The target was a type II bacterial toxin-antitoxin system ParE-like toxin domain-containing protein from Bacillota.

Target sequence: MNRQVPLKLEILPRAKRFFKSIRRDKELSQKFQKQIKNLQLNPSLGTLKSGDLGGVFSMDIRHNKVEYELAYCVEQLEDGKILLIILAGTRENFYNELKTYMKTTTRLKRH

Starting antibody Fv, with heavy (HC) and light (LC) variable domains each numbered sequentially: VH: EVQLQESGTELVKPGASVKISCKASGYTFTDYPLHWVKQRPEQGLEWIGYISPKSGKTKYNEKFKVKATLTADQSSSTAYMQLNSLTSEDSAVYFCKRFTLGFNVEDYWGQGTTLTVSS VL: DIELTQSPSSLSASLGGKVTITCKASQDVQMLLGWYQHKPGKGPRLLIHYAKALAPGIPSRFRGSGSGRDYSFSISNLEGGDIATYYCLQYNTGHTFGGGTKLEIK

Here is the predicted structure of the unmutated complex.
Amino acid sequence: MNRQVPLKLEILPRAKRFFKSIRRDKELSQKFQKQIKNLQLNPSLGTLKSGDLGGVFSMDIRHNKVEYELAYCVEQLEDGKILLIILAGTRENFYNELKTYMKTTTRLKRH
Amino acid sequence: EVQLQESGTELVKPGASVKISCKASGYTFTDYPLHWVKQRPEQGLEWIGYISPKSGKTKYNEKFKVKATLTADQSSSTAYMQLNSLTSEDSAVYFCKRFTLGFNVEDYWGQGTTLTVSS
Amino acid sequence: DIELTQSPSSLSASLGGKVTITCKASQDVQMLLGWYQHKPGKGPRLLIHYAKALAPGIPSRFRGSGSGRDYSFSISNLEGGDIATYYCLQYNTGHTFGGGTKLEIK
């Protein structure tokens, strides 16, 4: 099997804020980093959402009995395909927050 | 509203070249690559390649790498496909399309350009 | 370089019936696979993307499934308007269309 080149990574602002908020928890940060590296090689590892979230994938990350969620998609930009990290956080209200964020996110990130 | 307007029907002789145009409107031309597709009744659909209008970068299906040349003019929001050394095998309908992955996959097609290569 | 083997090349079915089309890729396309409907005189229309997600405005009687190299597509409750040629498309590495399936309704 030929080795696949990792997708380039882009992280939206609210996901960036989440990653900053957990930076002192080295193990949790490493779990997210590891899953994102895996997704850069194979974005189909997550679960494809349905309905209003069609085209969005999610992945569960467990840490110290807390369930975290990671939402992402694959986006075609001018210079190729990227892995776009949309939102990360704890499970409570995650998908309602995701729906709201997607409605308000500017299309400027699509460049 | 996104629209892709292609040039009209072409009748050309074998050995000639032709340049097919695709004028984009309703979106920022430089934001998305444009793809080209060949359609023949018995051979179905074949992807030719794409062009990134901002950078001019292209990617081709290997089958078409010598046959087709893709270019874009940002000032007119128009993509072009030149087909060289025409034979009867090049007689087809040629579509331009905007295929965009993202939160939603977006797919817009031109109306098609019919090329007939006849002696 | 990815090949898509689409089967069958043609189908005949009755109104109200169900048909199934398969698409096998020469390598893993990571669910970056869509299904198109193409009618004469019109541009192709995207029905399914990401292997199984419905495109906007497409009714749920169109279904997609699969992963890796093996994908399938079905149409339930067939209507006269479903007479068309159907294609799979992979968009993981470049683009590749399947060979197409012509659907007739008796």

All structures and effects on binding described here were computed, and none was measured experimentally.

## Variant 1: HC F103G + LC M31I + LC N92G

The substitutions HC F103G + LC M31I + LC N92G were made together, and predicted binding declined sharply. Originally, HC F103 lay against target I86 and M102, LC M31 touched target S44, and the LC N92 backbone hydrogen-bonded to target K81. The variant could not be placed reliably on the target, so its contacts were unknown and no single substitution could be blamed. The starting sequence remained the working design.

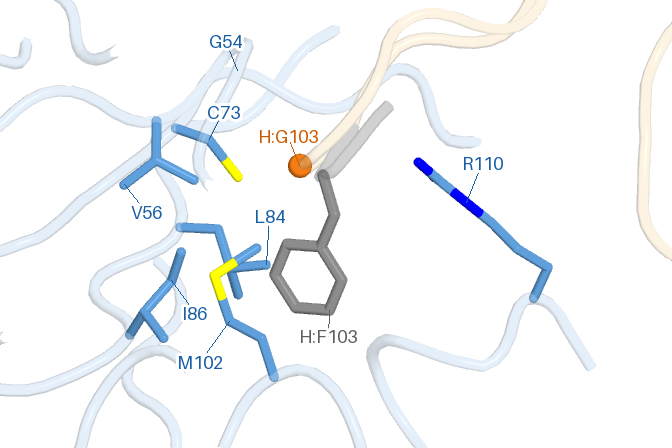
HC F103G is shown near target C73, I86 and M102, with the old side chain gray, the new one orange and target residues blue. In every panel, a dashed line is a polar contact in that particular model; some don't hold up in repeat predictions, and the text doesn't count them.

## Variant 2: HC Y32Q

HC Y32Q left the binder about as sticky toward the target as before, according to the prediction. The CDR-H1 tyrosine had only grazed target E78 and R110, and glutamine made no lasting contact. The ring apparently contributed little in this design, but with nothing gained, the substitution was not kept.

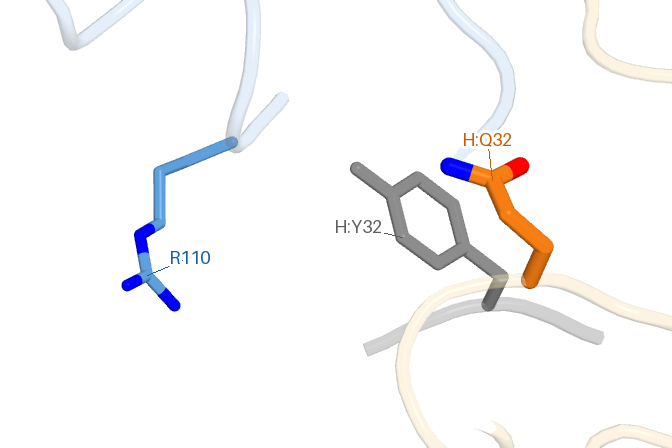
HC Y32Q is shown with target R110.

## Variant 3: LC L32F

For LC L32F, the computed binding verdict was an improvement. In CDR-L1, leucine had rested against target K81, whereas phenylalanine also reached P43 and V74. The larger ring probably covered this patch better, since proline, valine and the hydrocarbon stem of lysine all offer nonpolar surface.

Elsewhere, HC F103 gained a backbone hydrogen bond with target G55 and contact with L108, while LC Y50 lost its hydrogen bond to the target V74 backbone. This variant became the working design.

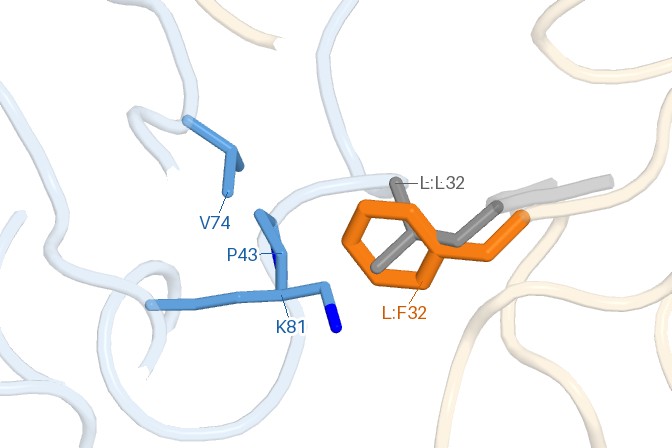
LC L32F is shown with target P43, V74 and K81.

## Variant 4: HC G102P

HC G102P was introduced, and predicted binding declined. The CDR-H3 glycine had formed a backbone-to-backbone hydrogen bond with V74, in a target strand. Proline touched target C73 and E75 but lost that bond, and neighboring HC F103 lost its bond to target G55. Proline is rigid and lacks an amide hydrogen, so it probably suited this close backbone pairing poorly. Glycine was retained.

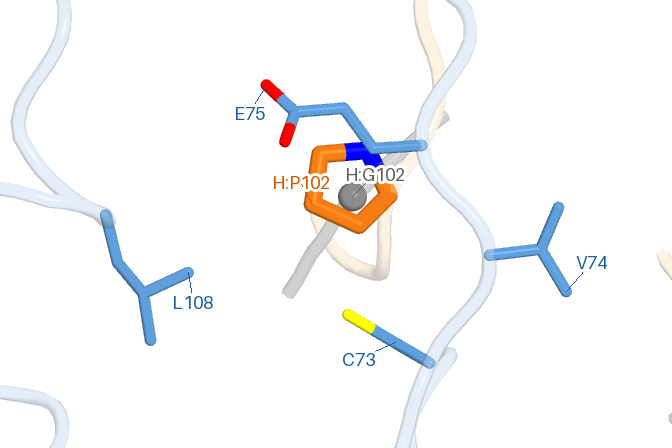
HC G102P is shown with target C73, V74 and E75.

## Variant 5: HC S52K

HC S52K was predicted to make the binder less sticky. The CDR-H2 serine sat against E78 in a target loop. Lysine kept that contact and added a hydrogen bond to the E78 backbone, but formed no salt bridge despite the opposite charges. The contacts did not explain the decline, though the longer side chain may have been hard to accommodate. Serine stayed.

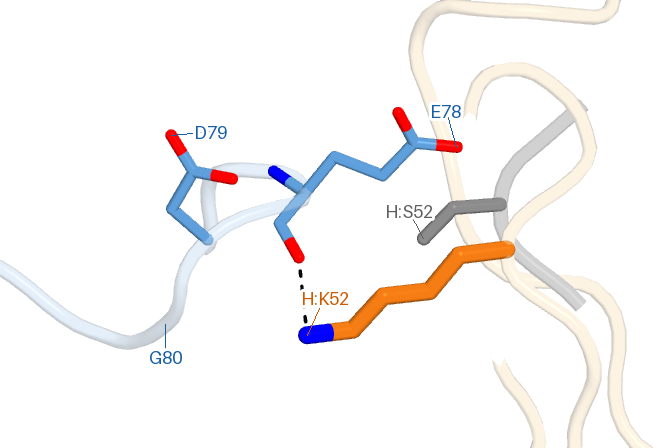
HC S52K is shown with target E78, D79 and G80.

## Variant 6: HC S52L

The modeled verdict on HC S52L was weaker binding. Like serine, leucine lay against target E78, and contacts were added elsewhere, including HC F103 with target V56. Since both a charged and a nonpolar replacement had fared worse, the position probably favored a small polar residue beside the acidic loop. The working design was unchanged.

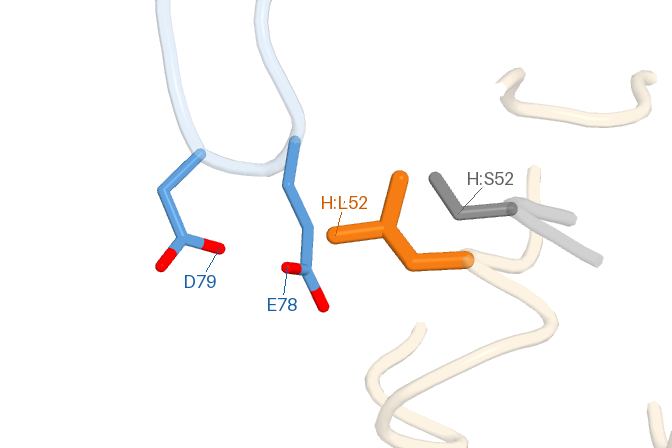
HC S52L is shown with target E78 and D79.

## Variant 7: HC F103R + LC N92G + LC H95Y

The combination HC F103R + LC N92G + LC H95Y brought essentially no change in predicted binding. Arginine kept phenylalanine's contacts with target M102 and L108, lost those with C73, I86 and T105, and hydrogen-bonded to the backbone of D52 and G54 instead of G55. It also came near the like charge of target R110. LC G92 preserved the backbone bond to target K81, and LC Y95 hydrogen-bonded to target Q76, where histidine had made no persistent contact.

The binder shifted, and HC G102 lost its bond to target V74. Gains and losses may have canceled, and none of the substitutions was carried forward.

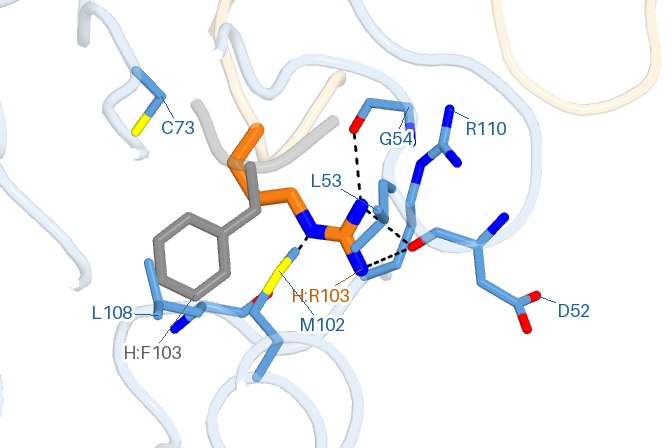
HC F103R is shown with target D52, G54, M102, L108 and R110.

## Variant 8: HC N104D

HC N104D rendered the binder less sticky in the model. The CDR-H3 asparagine had brushed target D52, G54 and G55. Aspartate held no stable contact, and the bond between HC F103 and target G55 disappeared. Because the two side chains are similar in size, repulsion from target D52 was a plausible cause. The substitution was dropped.

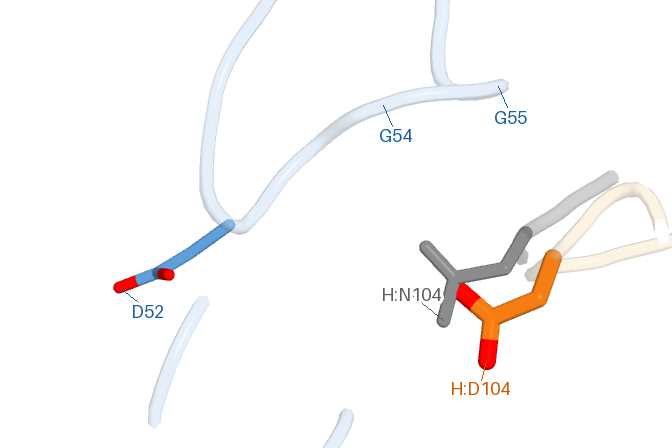
HC N104D is shown with target D52, G54 and G55.

## Variant 9: HC Y108L

For HC Y108L, the verdict was a decline in predicted binding. Neither residue consistently touched the target. Even so, HC F103 lost its bond to target G55 and its contacts with C73 and I86, while LC Y50 regained its bond to target V74. The tyrosine may have acted indirectly by supporting the base of CDR-H3, and it was retained.

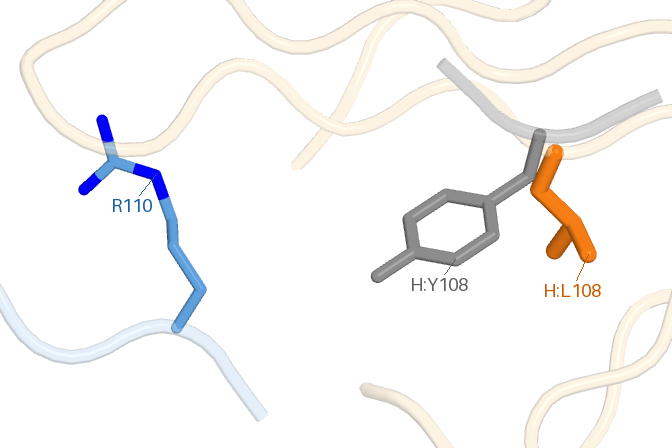
HC Y108L is shown with target R110.

## Variant 10: HC G102F

HC G102F was introduced, and computed binding weakened. The ring reached target E75, L108 and R110, but glycine's backbone bond with target V74 was lost, as was the bond from HC F103 to target G55. Proline had cost the same bonds. This suggested that glycine's small size and flexibility let the loop fit the target in a way that added side-chain contact could not replace. Glycine again stayed.

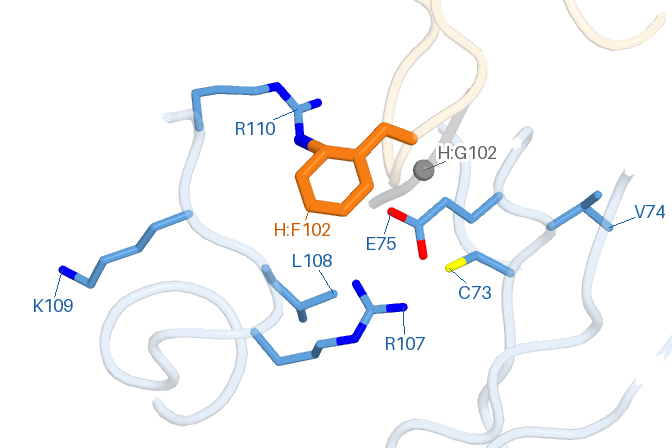
HC G102F is shown with target V74, E75, L108 and R110.

## Variant 11: HC E106D

HC E106D was expected from the model to leave the binder less sticky. It preserved the negative charge in CDR-H3 while shortening the side chain by one carbon. Neither residue engaged the target consistently, so the contacts offered no explanation. Glutamate was kept.

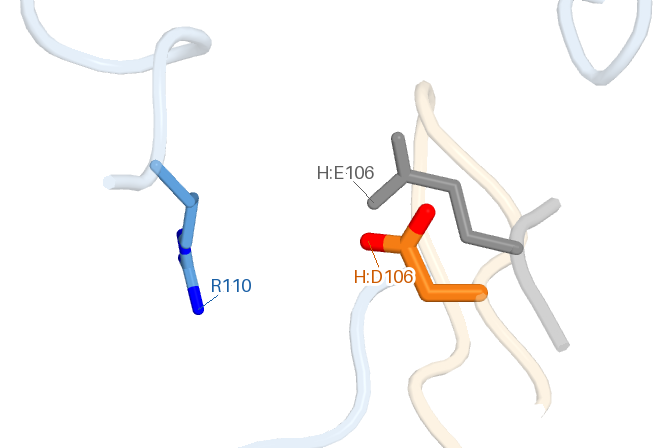
HC E106D is shown with target R110.

## Variant 12: HC F103G

With HC F103G alone, the verdict was that predicted binding held about steady. Glycine gave up the ring's contacts with target C73, I86, M102, T105 and L108, yet preserved the backbone bond with G55. The ring thus seemed to matter less than its many neighbors implied. This also cautioned against blaming HC F103G for variant 1, although that variant had lacked LC F32. The working design kept phenylalanine.

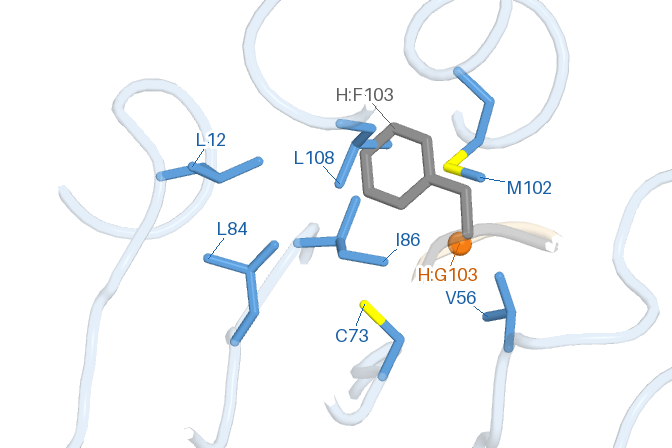
HC F103G is shown with target V56, C73, I86, M102 and L108.

## Variant 13: HC Y50N

The substitution HC Y50N was made, and modeled binding declined. The CDR-H2 tyrosine had only skimmed target E78, and asparagine made no lasting contact. The binder shifted, with HC F103 losing its bond to target G55 and its contacts with C73 and I86. The bulky ring may have helped shape the binding surface, and it was kept.

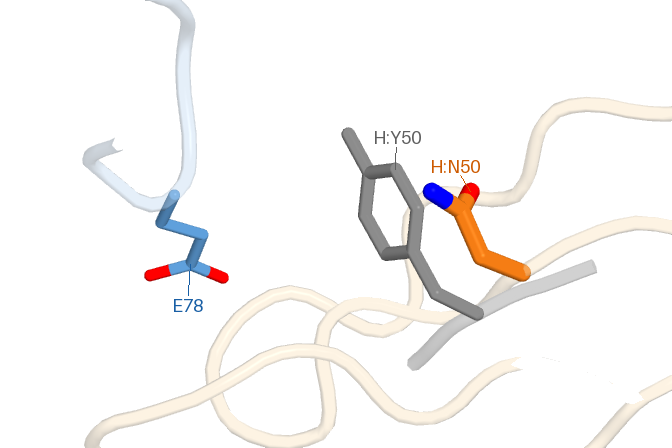
HC Y50N is shown with target E78.

## Variant 14: HC T100W + HC N104R + LC K52R

Together, HC T100W + HC N104R + LC K52R made the binder stickier in the prediction. HC T100 and LC K52 had lacked stable target contacts, and HC N104 had made only glancing ones. Now HC W100 lay against target E75, HC R104 rested against target D52, and LC R52 hydrogen-bonded to the target S44 backbone. HC F103 lost contact with target C73 and I86.

Longer side chains probably extended the interface, and arginine beside an aspartate fitted the charge argument from variant 8. No substitution could be credited individually, and all three entered the working design.

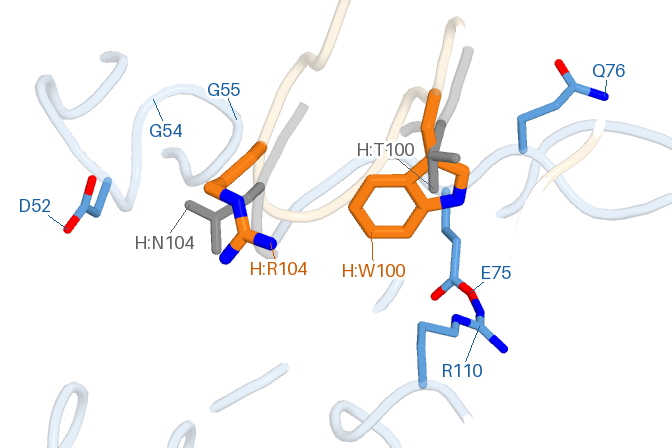
HC N104R + HC T100W are shown with target D52, G54, G55 and E75.

## Variant 15: LC M31L

The computed verdict on LC M31L was improved binding. Both CDR-L1 side chains lay against S44 in a target helix, so the local contact did not explain the gain. Elsewhere, HC Y32 and HC R104 formed hydrogen bonds with target H111, and LC Q30 formed one with the target L41 backbone, while HC L101 lost contact with target V74. The less flexible leucine may have seated the binder slightly differently. This variant became the working design.

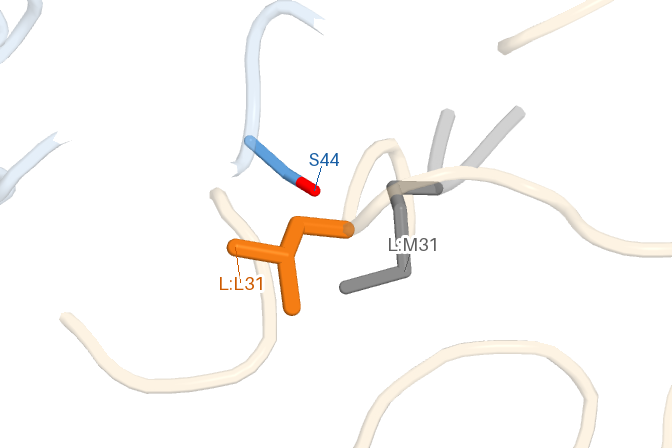
LC M31L is shown with target S44.

## Variant 16: LC F32I + LC Y50R + LC N92G

LC F32I + LC Y50R + LC N92G were introduced together, and predicted binding fell sharply. LC F32 had covered target P43, V74 and K81, LC Y50 had lain against target L48 and F57, and LC N92 had hydrogen-bonded to target R3 and K81. No dependable binding arrangement emerged for the variant. Removing both aromatic rings from largely nonpolar patches was a plausible cause, but the individual effects could not be separated. The variant was discarded.

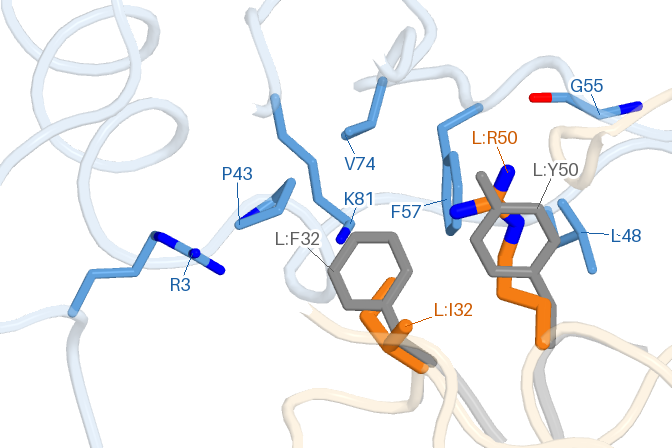
LC Y50R + LC F32I are shown laid onto the earlier design's pose, with target P43, L48, F57, V74 and K81.

## The resulting design and the target's preferences

The best design was variant 15, carrying HC T100W + HC N104R + LC M31L + LC L32F + LC K52R. Its interface was modeled with confidence, and its predicted binding was far better than that of the starting design.

Final sequence: VH: EVQLQESGTELVKPGASVKISCKASGYTFTDYPLHWVKQRPEQGLEWIGYISPKSGKTKYNEKFKVKATLTADQSSSTAYMQLNSLTSEDSAVYFCKRFWLGFRVEDYWGQGTTLTVSS VL: DIELTQSPSSLSASLGGKVTITCKASQDVQLFLGWYQHKPGKGPRLLIHYARALAPGIPSRFRGSGSGRDYSFSISNLEGGDIATYYCLQYNTGHTFGGGTKLEIK

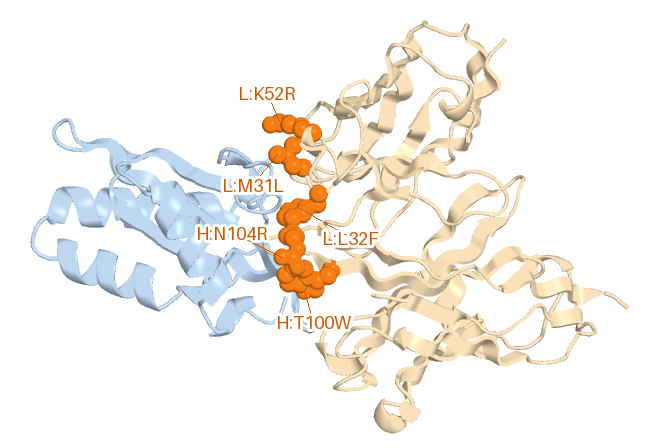
The whole final complex is shown with the target pale blue, the binder pale orange and the side chains that differ from the start as orange spheres.

On the LC, the predictions favored an aromatic ring at position 32 over target P43, V74 and K81, and leucine at position 31 against target S44. LC Y50 covered target L48 and F57, with polar LC Q30 and N92 bonding to target R3, although those binder positions were never changed individually.

On the HC, they favored a CDR-H3 able to pair with the target backbone, with L101 bonding to target Q76, F103 bonding to target G55, and glycine between them. The ring of HC F103 appeared dispensable when tested. HC W100, HC R104 and LC R52 were favored as a set. The acidic target loop at E78 and D79 was met by small, polar HC S52 and S55 and positively charged HC K57, while HC D31 paired with target R110.

The predictions argued against proline or bulk at HC 102, larger residues at HC 52, negative charge at HC 104, and replacing LC F32, Y50 and N92 together. They also favored preserving HC Y50, E106 and Y108, even though these made little or no direct contact with the target.